# Substitutions in a minibinder against a Rhizobium hydrolase

The target was a hydrolase from an unclassified Rhizobium.

Target sequence: MIHFTADTHFGDPRVLRLDRRPFSSTAEHDAALVRSWNETVGPSDEVWHLGDVMSANAGDCTVLLSKLHGRKHLIIGNNDPPTTTSSSAWESVQHYAEIRHDGHHLVLCHYAFRTWNHMGRKSINLHGHSHGRLKPYPRQFDVGVDARGLRPVTLASILGQ

Starting binder sequence: MKKFVTFEEMKKLLKEKSEEPPIIMEIEDPSGIKMFVLKAKIDGETKIFVYEREGDKFRLLTE

In silico complex, binder last:
Amino acid sequence: MIHFTADTHFGDPRVLRLDRRPFSSTAEHDAALVRSWNETVGPSDEVWHLGDVMSANAGDCTVLLSKLHGRKHLIIGNNDPPTTTSSSAWESVQHYAEIRHDGHHLVLCHYAFRTWNHMGRKSINLHGHSHGRLKPYPRQFDVGVDARGLRPVTLASILGQ
Amino acid sequence: MKKFVTFEEMKKLLKEKSEEPPIIMEIEDPSGIKMFVLKAKIDGETKIFVYEREGDKFRLLTE
């Protein structure tokens, strides 16, 4: 099973205020997000994280990833420093990817595109970055935790299937 | 591909090297276009180039 997420911002106190995440501390926030990830993602599942994983102050990325279920791919976001992107725990690390899943062509980037590859052929753009604040557009979906109930999501869930 | 280019230089280089018309995907935020993702077929391989704005030019983030 493949899951998508973005903008977890582990260890980042700013998201508690700016995105109004309902936690009183980063410790509470991070524990809750680890719990919701592991309740959603099975140990043998695959996760595409579309970027902005953690604060540089949140400790070791490899240690964090070891607490999370699944094989993990990173699409690099604007707040992903080398200490995050260099972890050997990532299955793959890139700025952009295209995958086929459940009969759909998916275009993956941290950012929402103005236009994207095969857009006229019903390809789907999955992104983060906007923290649930971007106006909806057909076949373009924010998979960040602020848009998705603070948990990873499947494509079927995104599409209402 | 060059490490730093203007937008027009980038388009010209891809036109010269690509076997097919390249796909140029733009990311636009309130401050203007910040990044490009370019997909091109070069020497029989599909290659992805990602450029990020730095001042008047764009810096290549992919190798």

All structures and binding changes described here were computed predictions, not measurements.

## Strand 4 and the target's H95

The first mutant changed the binder's T to S at position 62, in strand 4, where threonine only grazed the target's H95. Between this mutant and the incumbent, here the starting design, neither was predicted to be the better binder. Serine grazed H95 too, suggesting that threonine's extra methyl group contributed little. The substitution was not kept.

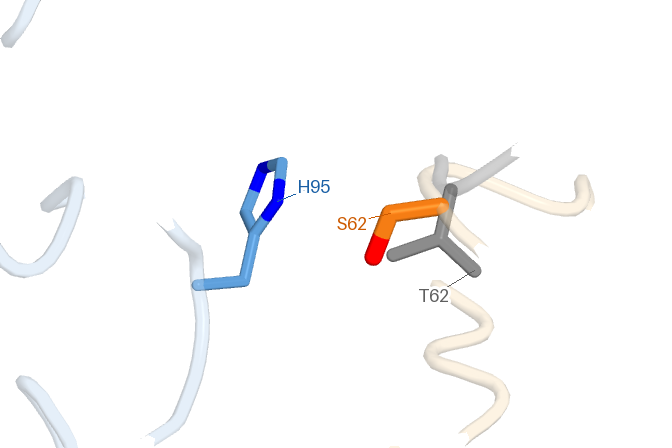
T to S at position 62 beside target H95, with the old side chain gray, the new one orange and target residues blue, as in every close-up. Each close-up shows one of several predicted models, with close polar atoms joined by dashes; a bond that most other predictions lack is treated as absent in the text.

## Strands 1 to 3 across the target's surface

The next mutant combined I to L at position 23, in strand 1, with K to P at position 39, in strand 2. I23 had packed against the target's N117, and K39 had formed a salt bridge with the target's E98. The pair left the design a weaker predicted binder, with no reliable placement on the target. Proline removes both the charge and a backbone hydrogen-bond donor, but its effect could not be separated from leucine's.

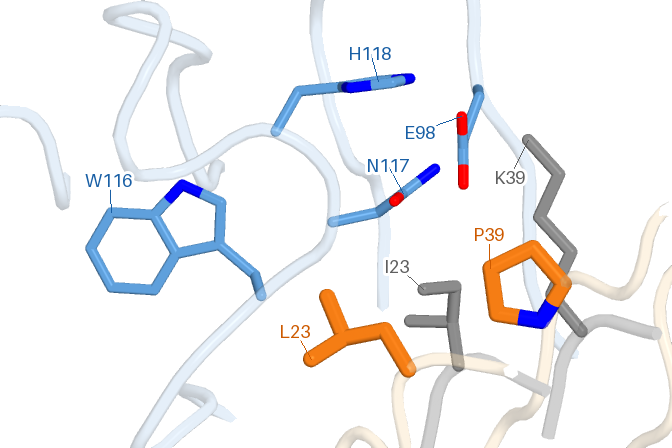
K to P at position 39 and I to L at position 23, with target E98, W116, N117 and H118.

Then came E to V at position 26 and V to P at position 50. The backbone of E26 had hydrogen-bonded to that of the target's R114, while V50, in strand 3, had rested on the target's H95. Predicted recognition of the target was far poorer, and the binding geometry became uncertain. Valine can still make backbone hydrogen bonds, whereas proline tends to disrupt a sheet, making position 50 the likelier, though unproven, cause.

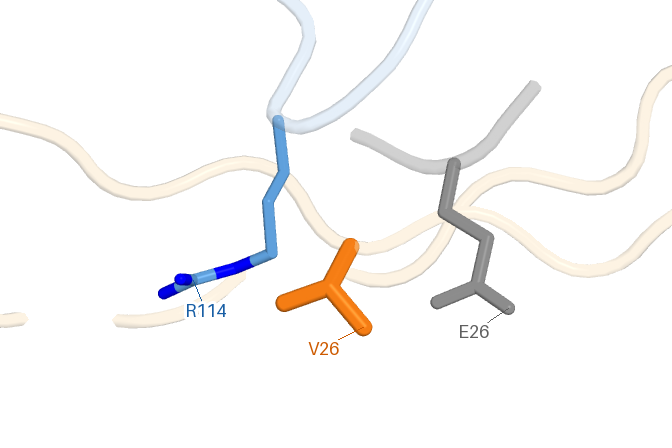
E to V at position 26, with target R114.

Another mutant paired M to V at position 35 with V to S at position 50, replacing residues that lay against the target's Y111 and H95, respectively. It was expected to bind much less tightly than the incumbent, and no dependable complex emerged. Both substitutions reduced the nonpolar surface available to cover these rings, so either could have been responsible.

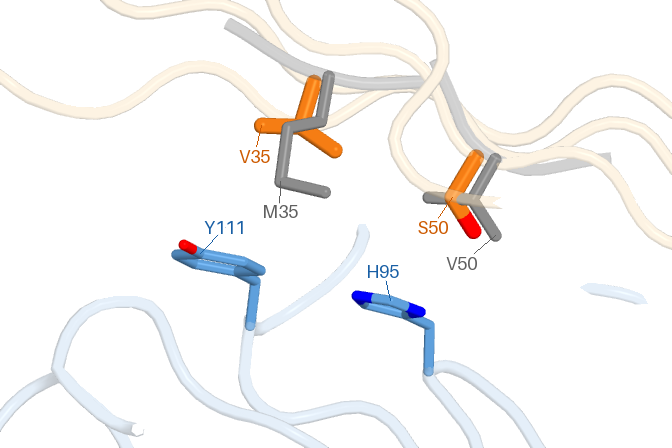
V to S at position 50 and M to V at position 35, with target H95 and Y111.

I to G at position 23 and K to A at position 39 trimmed the side chains that had met the target's N117 and E98. This mutant was expected to fall short of the incumbent in binding, and its position on the target was unresolved. Lost packing, the missing positive charge or glycine's flexibility could each have contributed.

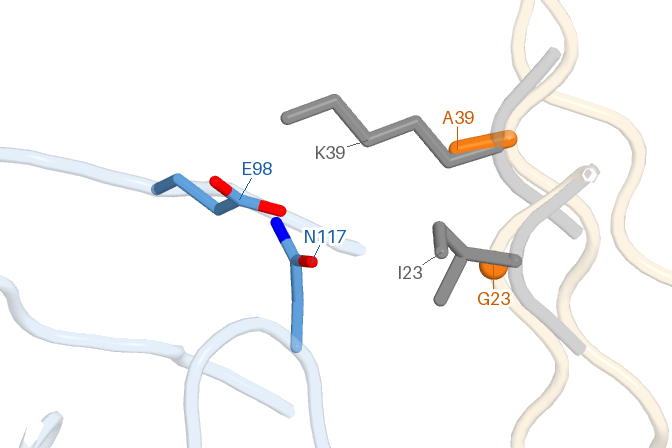
K to A at position 39 and I to G at position 23, overlaid on the earlier design's pose, with target E98 and N117.

E to H at position 26 and K to H at position 39 altered the residues that held the target's R114 backbone and E98 side chain. Of the two designs, the incumbent was the better predicted binder, and the mutant could not be placed with confidence. Histidine is mostly uncharged at neutral pH, so it probably stood in poorly for lysine opposite an acid. Still, K39 had never been changed alone, and the starting design remained the incumbent.

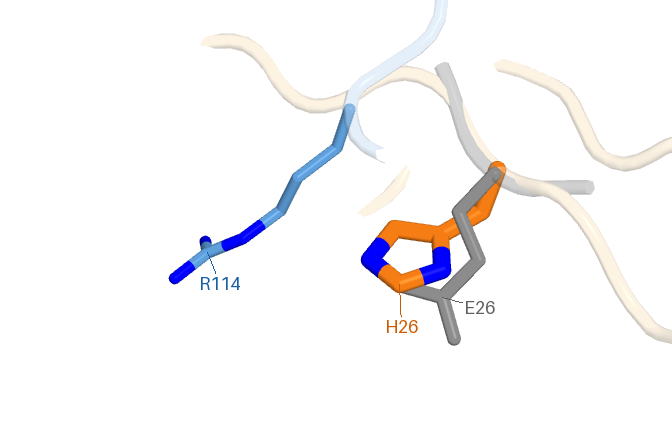
E to H at position 26, with target R114.

## Around the target's Y111 and H95

A single substitution, I to A at position 27, shortened a strand 1 residue that had packed against the target's Y111 and F113. It left the design a stronger predicted binder. Alanine still touched both rings, so the list of partners did not explain the gain. Plausibly a methyl group was enough for this space and let the strand settle more comfortably against the target. This mutant became the incumbent.

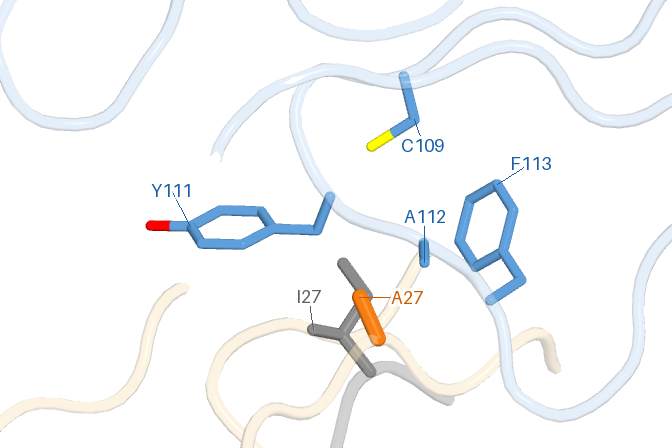
I to A at position 27, with target C109, Y111, A112 and F113.

On that background came K to V at position 34 and L to I at position 61. K34, in strand 2, had leaned on the target's Y111, and L61, in strand 4, on the target's H95. Predicted recognition was better, with each new residue keeping its predecessor's partner. Valine and isoleucine both branch at the beta carbon and favor strands, so they may have steadied the sheet while offering nonpolar surface to the rings. Neither could be credited alone, and both were carried forward.

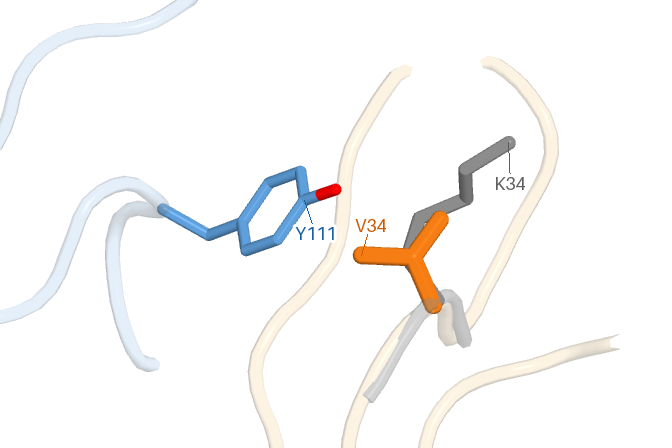
K to V at position 34, with target Y111.

V to D at position 50 was then combined with T to A at position 62. V50 had packed on the target's H95, which T62 only brushed. The mutant was expected to bind far less tightly than the incumbent. Aspartate made just glancing contact with the target's H95 and Y96, alanine still brushed H95, and the binder's M35 now reached that histidine. A charge in a nonpolar contact was the likelier problem: proline, serine and aspartate at position 50 had all accompanied large predicted losses, though always with a second substitution.

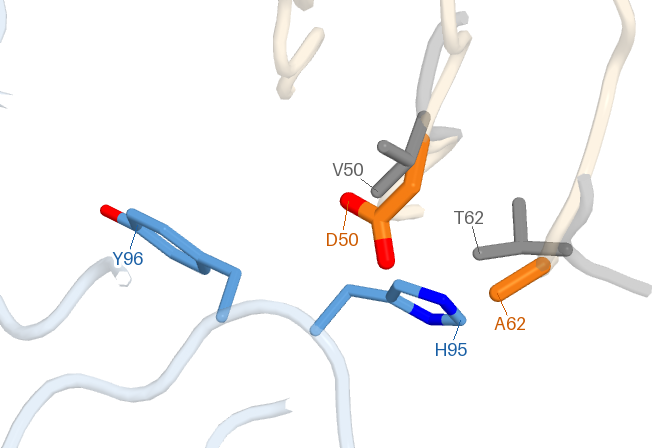
V to D at position 50 and T to A at position 62, with target H95 and Y96.

Two neighbors in strand 2 changed next, I to E at position 33 and V to M at position 34. They had packed against the target's R114 and Y111, respectively. The mutant was predicted to fall far short of the incumbent in binding. Neither new residue held a steady contact, although the binder's I23 and E26 gained packing on the target's N117 and R114. Placing an acid near arginine thus did not guarantee a salt bridge, and losing two beta-branched residues may have loosened the strand. The incumbent stayed.

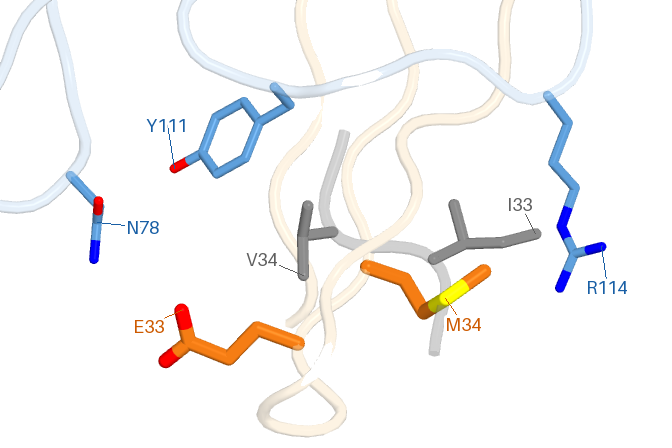
V to M at position 34 and I to E at position 33, with target N78, Y111 and R114.

## Strand 1 and the adjoining loop

The following mutant carried M to Y at position 25 and E to D at position 28. M25 had nestled among the target's Y96, F113, W116 and N117. E28 had packed and formed a salt bridge with the target's R114, while its backbone hydrogen-bonded to the target's A112. The incumbent was the better predicted binder of the two.

Aspartate kept all of glutamate's contacts. Tyrosine gave up the target's Y96, reached T115 and hydrogen-bonded to N117. Elsewhere, the binder's K39 traded its E98 salt bridge for a hydrogen bond to N117, and V50 replaced I48 against the target's Y96. The binder's A27 also lost Y111. The rigid ring probably shifted the interface where flexible methionine had fitted, although the aspartate could not be ruled out.

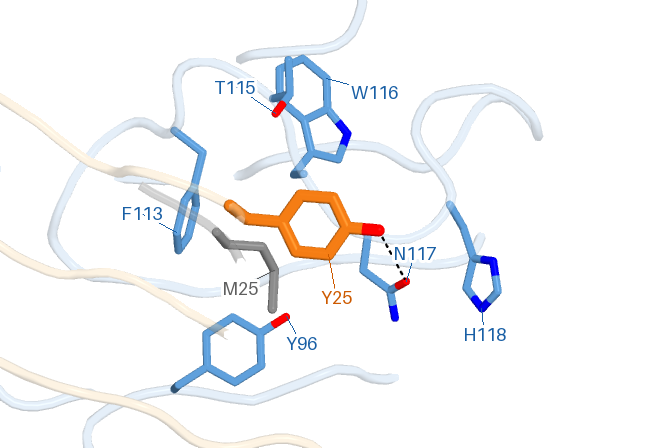
M to Y at position 25, with target Y96, F113, T115, W116, N117 and H118.

D to E at position 29 was tried with T to S at position 62. D29, in a loop, had hydrogen-bonded to the target's H129, and T62 had skimmed the target's H95. The pair left the design about as good a predicted binder as before. Glutamate retained the hydrogen bond and added packing on H129, while serine packed on H95. Either acid apparently suited H129, and the extra contacts brought no clear benefit, so neither substitution was kept.

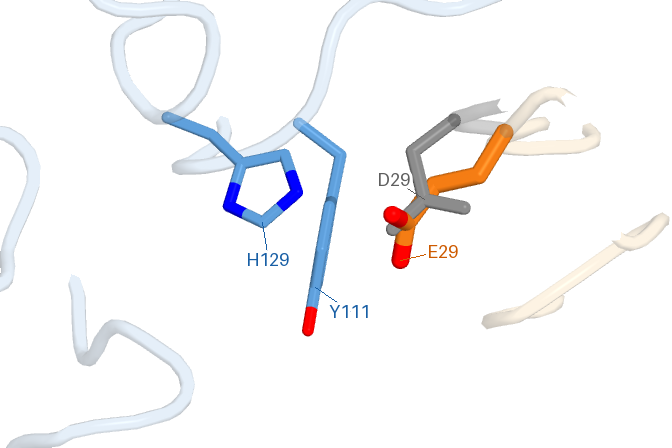
D to E at position 29, with target Y111 and H129.

I to V at position 23 was also paired with T to S at position 62. In the incumbent, I23 only lightly touched the target's N117, as T62 did the target's H95. Predicted recognition was better in the mutant. Valine packed against N117, whereas serine remained marginal. Because the serine had made little difference earlier, a closer fit of the compact valine was the more plausible explanation, though valine was never tested alone. Both substitutions entered the new incumbent.

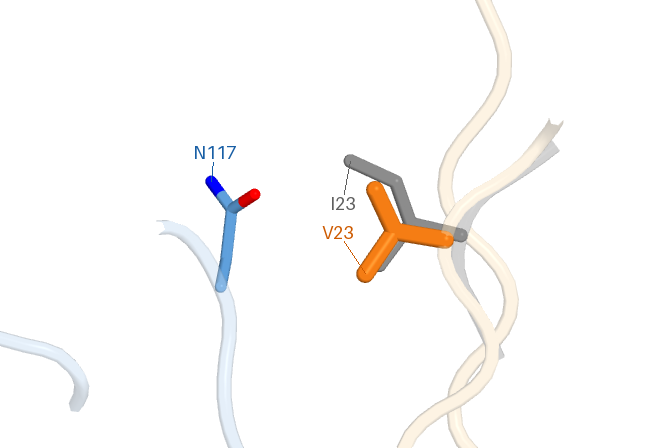
I to V at position 23, with target N117.

## The target's aromatic face and its rim

V to F at position 37 enlarged a strand 2 residue that sat against the target's Y96 and F113. This single substitution was expected to make binding much less tight. Phenylalanine kept both partners and also reached the target's H95 and C109. Touching more residues did not mean fitting better: the ring probably crowded a space that valine already filled.

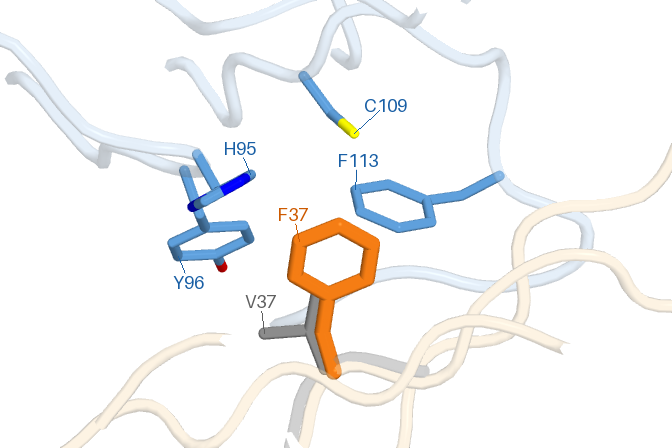
V to F at position 37, with target H95, Y96, C109 and F113.

A to Y at position 27 came with D to Q at position 29. A27 had packed on the target's Y111 and F113, and D29 had both packed against and hydrogen-bonded to the target's H129. The mutant was expected to fall short of the incumbent in binding.

Tyrosine kept Y111 but left F113 to pack and hydrogen-bond with H129, which glutamine now scarcely touched. The binder's E28 lost its backbone bond to the target's A112, and V34 lost Y111, although S62 gained packing on H95. Bulk at position 27 may have pried the strand away, consistent with alanine's advantage over isoleucine, but the missing acid could also have mattered.

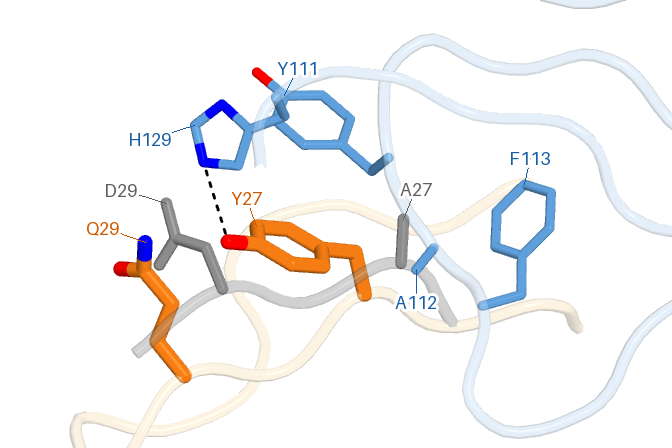
A to Y at position 27 and D to Q at position 29, with target Y111, A112, F113 and H129.

Next were E to Q at position 26 and V to T at position 34. By now E26 had packing and a salt bridge with the target's R114 besides its backbone hydrogen bond, and V34 rested on the target's Y111. Of the two designs, the incumbent was predicted to bind better. Glutamine kept only the backbone bond, threonine hardly met Y111, and the binder's D29 let go of the target's H129. Since both substitutions roughly preserved shape, the loss probably reflected chemistry: a charge removed beside arginine, a hydroxyl introduced beside a ring, or both.

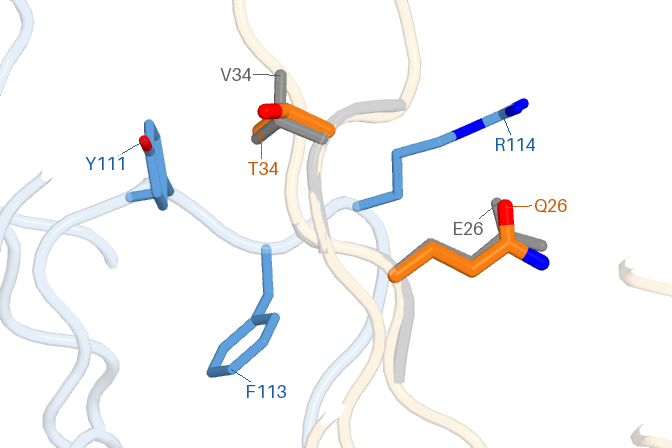
E to Q at position 26 and V to T at position 34, with target Y111, F113 and R114.

M to V at position 25 was combined with I to N at position 48. M25 had spanned the target's Y96, F113, W116 and N117, and I48, in strand 3, had also covered Y96. The pair left the design a far weaker predicted binder, without a trustworthy bound arrangement. Valine lacks methionine's reach and asparagine is polar, so together they probably uncovered much of the aromatic patch. The incumbent stayed.

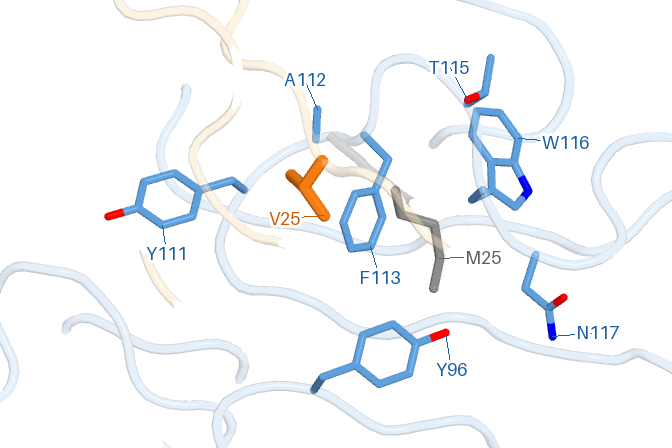
M to V at position 25, overlaid on the earlier design's pose, with target Y96, Y111, A112, F113, T115, W116 and N117.

## What the target wanted from a binder

The best design carried five substitutions: I to V at position 23, I to A at 27, K to V at 34, L to I at 61 and T to S at 62. It was predicted to bind far better than the starting design, with a confidently modelled interface.

Final binder sequence: MKKFVTFEEMKKLLKEKSEEPPVIMEAEDPSGIVMFVLKAKIDGETKIFVYEREGDKFRLISE

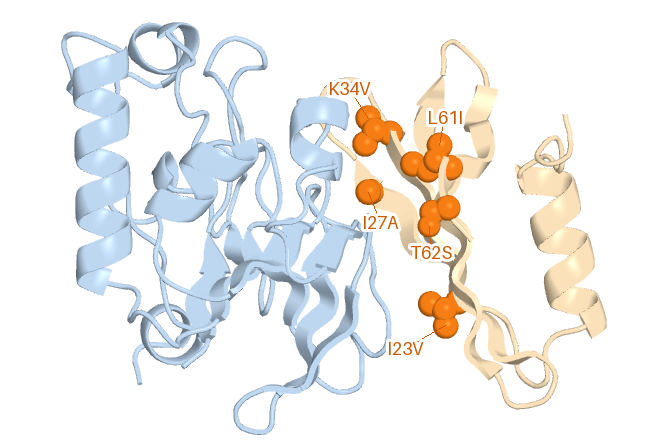
The whole final complex, with the target pale blue, the binder pale orange and the side chains that differ from the start as orange spheres.

The predictions favored a sheet presenting closely fitted nonpolar side chains to the target's rings. That meant flexible methionine at binder position 25 among Y96, F113 and W116, small alanine at 27 against Y111 and F113, and valine at 37 against Y96 and F113. Around them, the binder's V34 and M35 covered Y111, I48 covered Y96, V50 and I61 met H95, and V23 met N117.

Among polar contacts, the predictions favored backbone hydrogen bonds from binder positions 26 and 28 to the target's R114 and A112, with acids at both positions facing R114. They also favored an acid at 29 for H129 and lysine at 39 for E98. Position 62 appeared tolerant of either threonine or serine.

The predictions disfavored aromatic bulk at binder position 37, and probably at 25 and 27. Proline within the strands, polar residues at 48 or 50, an acid at 33 and loss of the charge at 26 or 39 also looked worth avoiding, although that evidence came only from paired substitutions.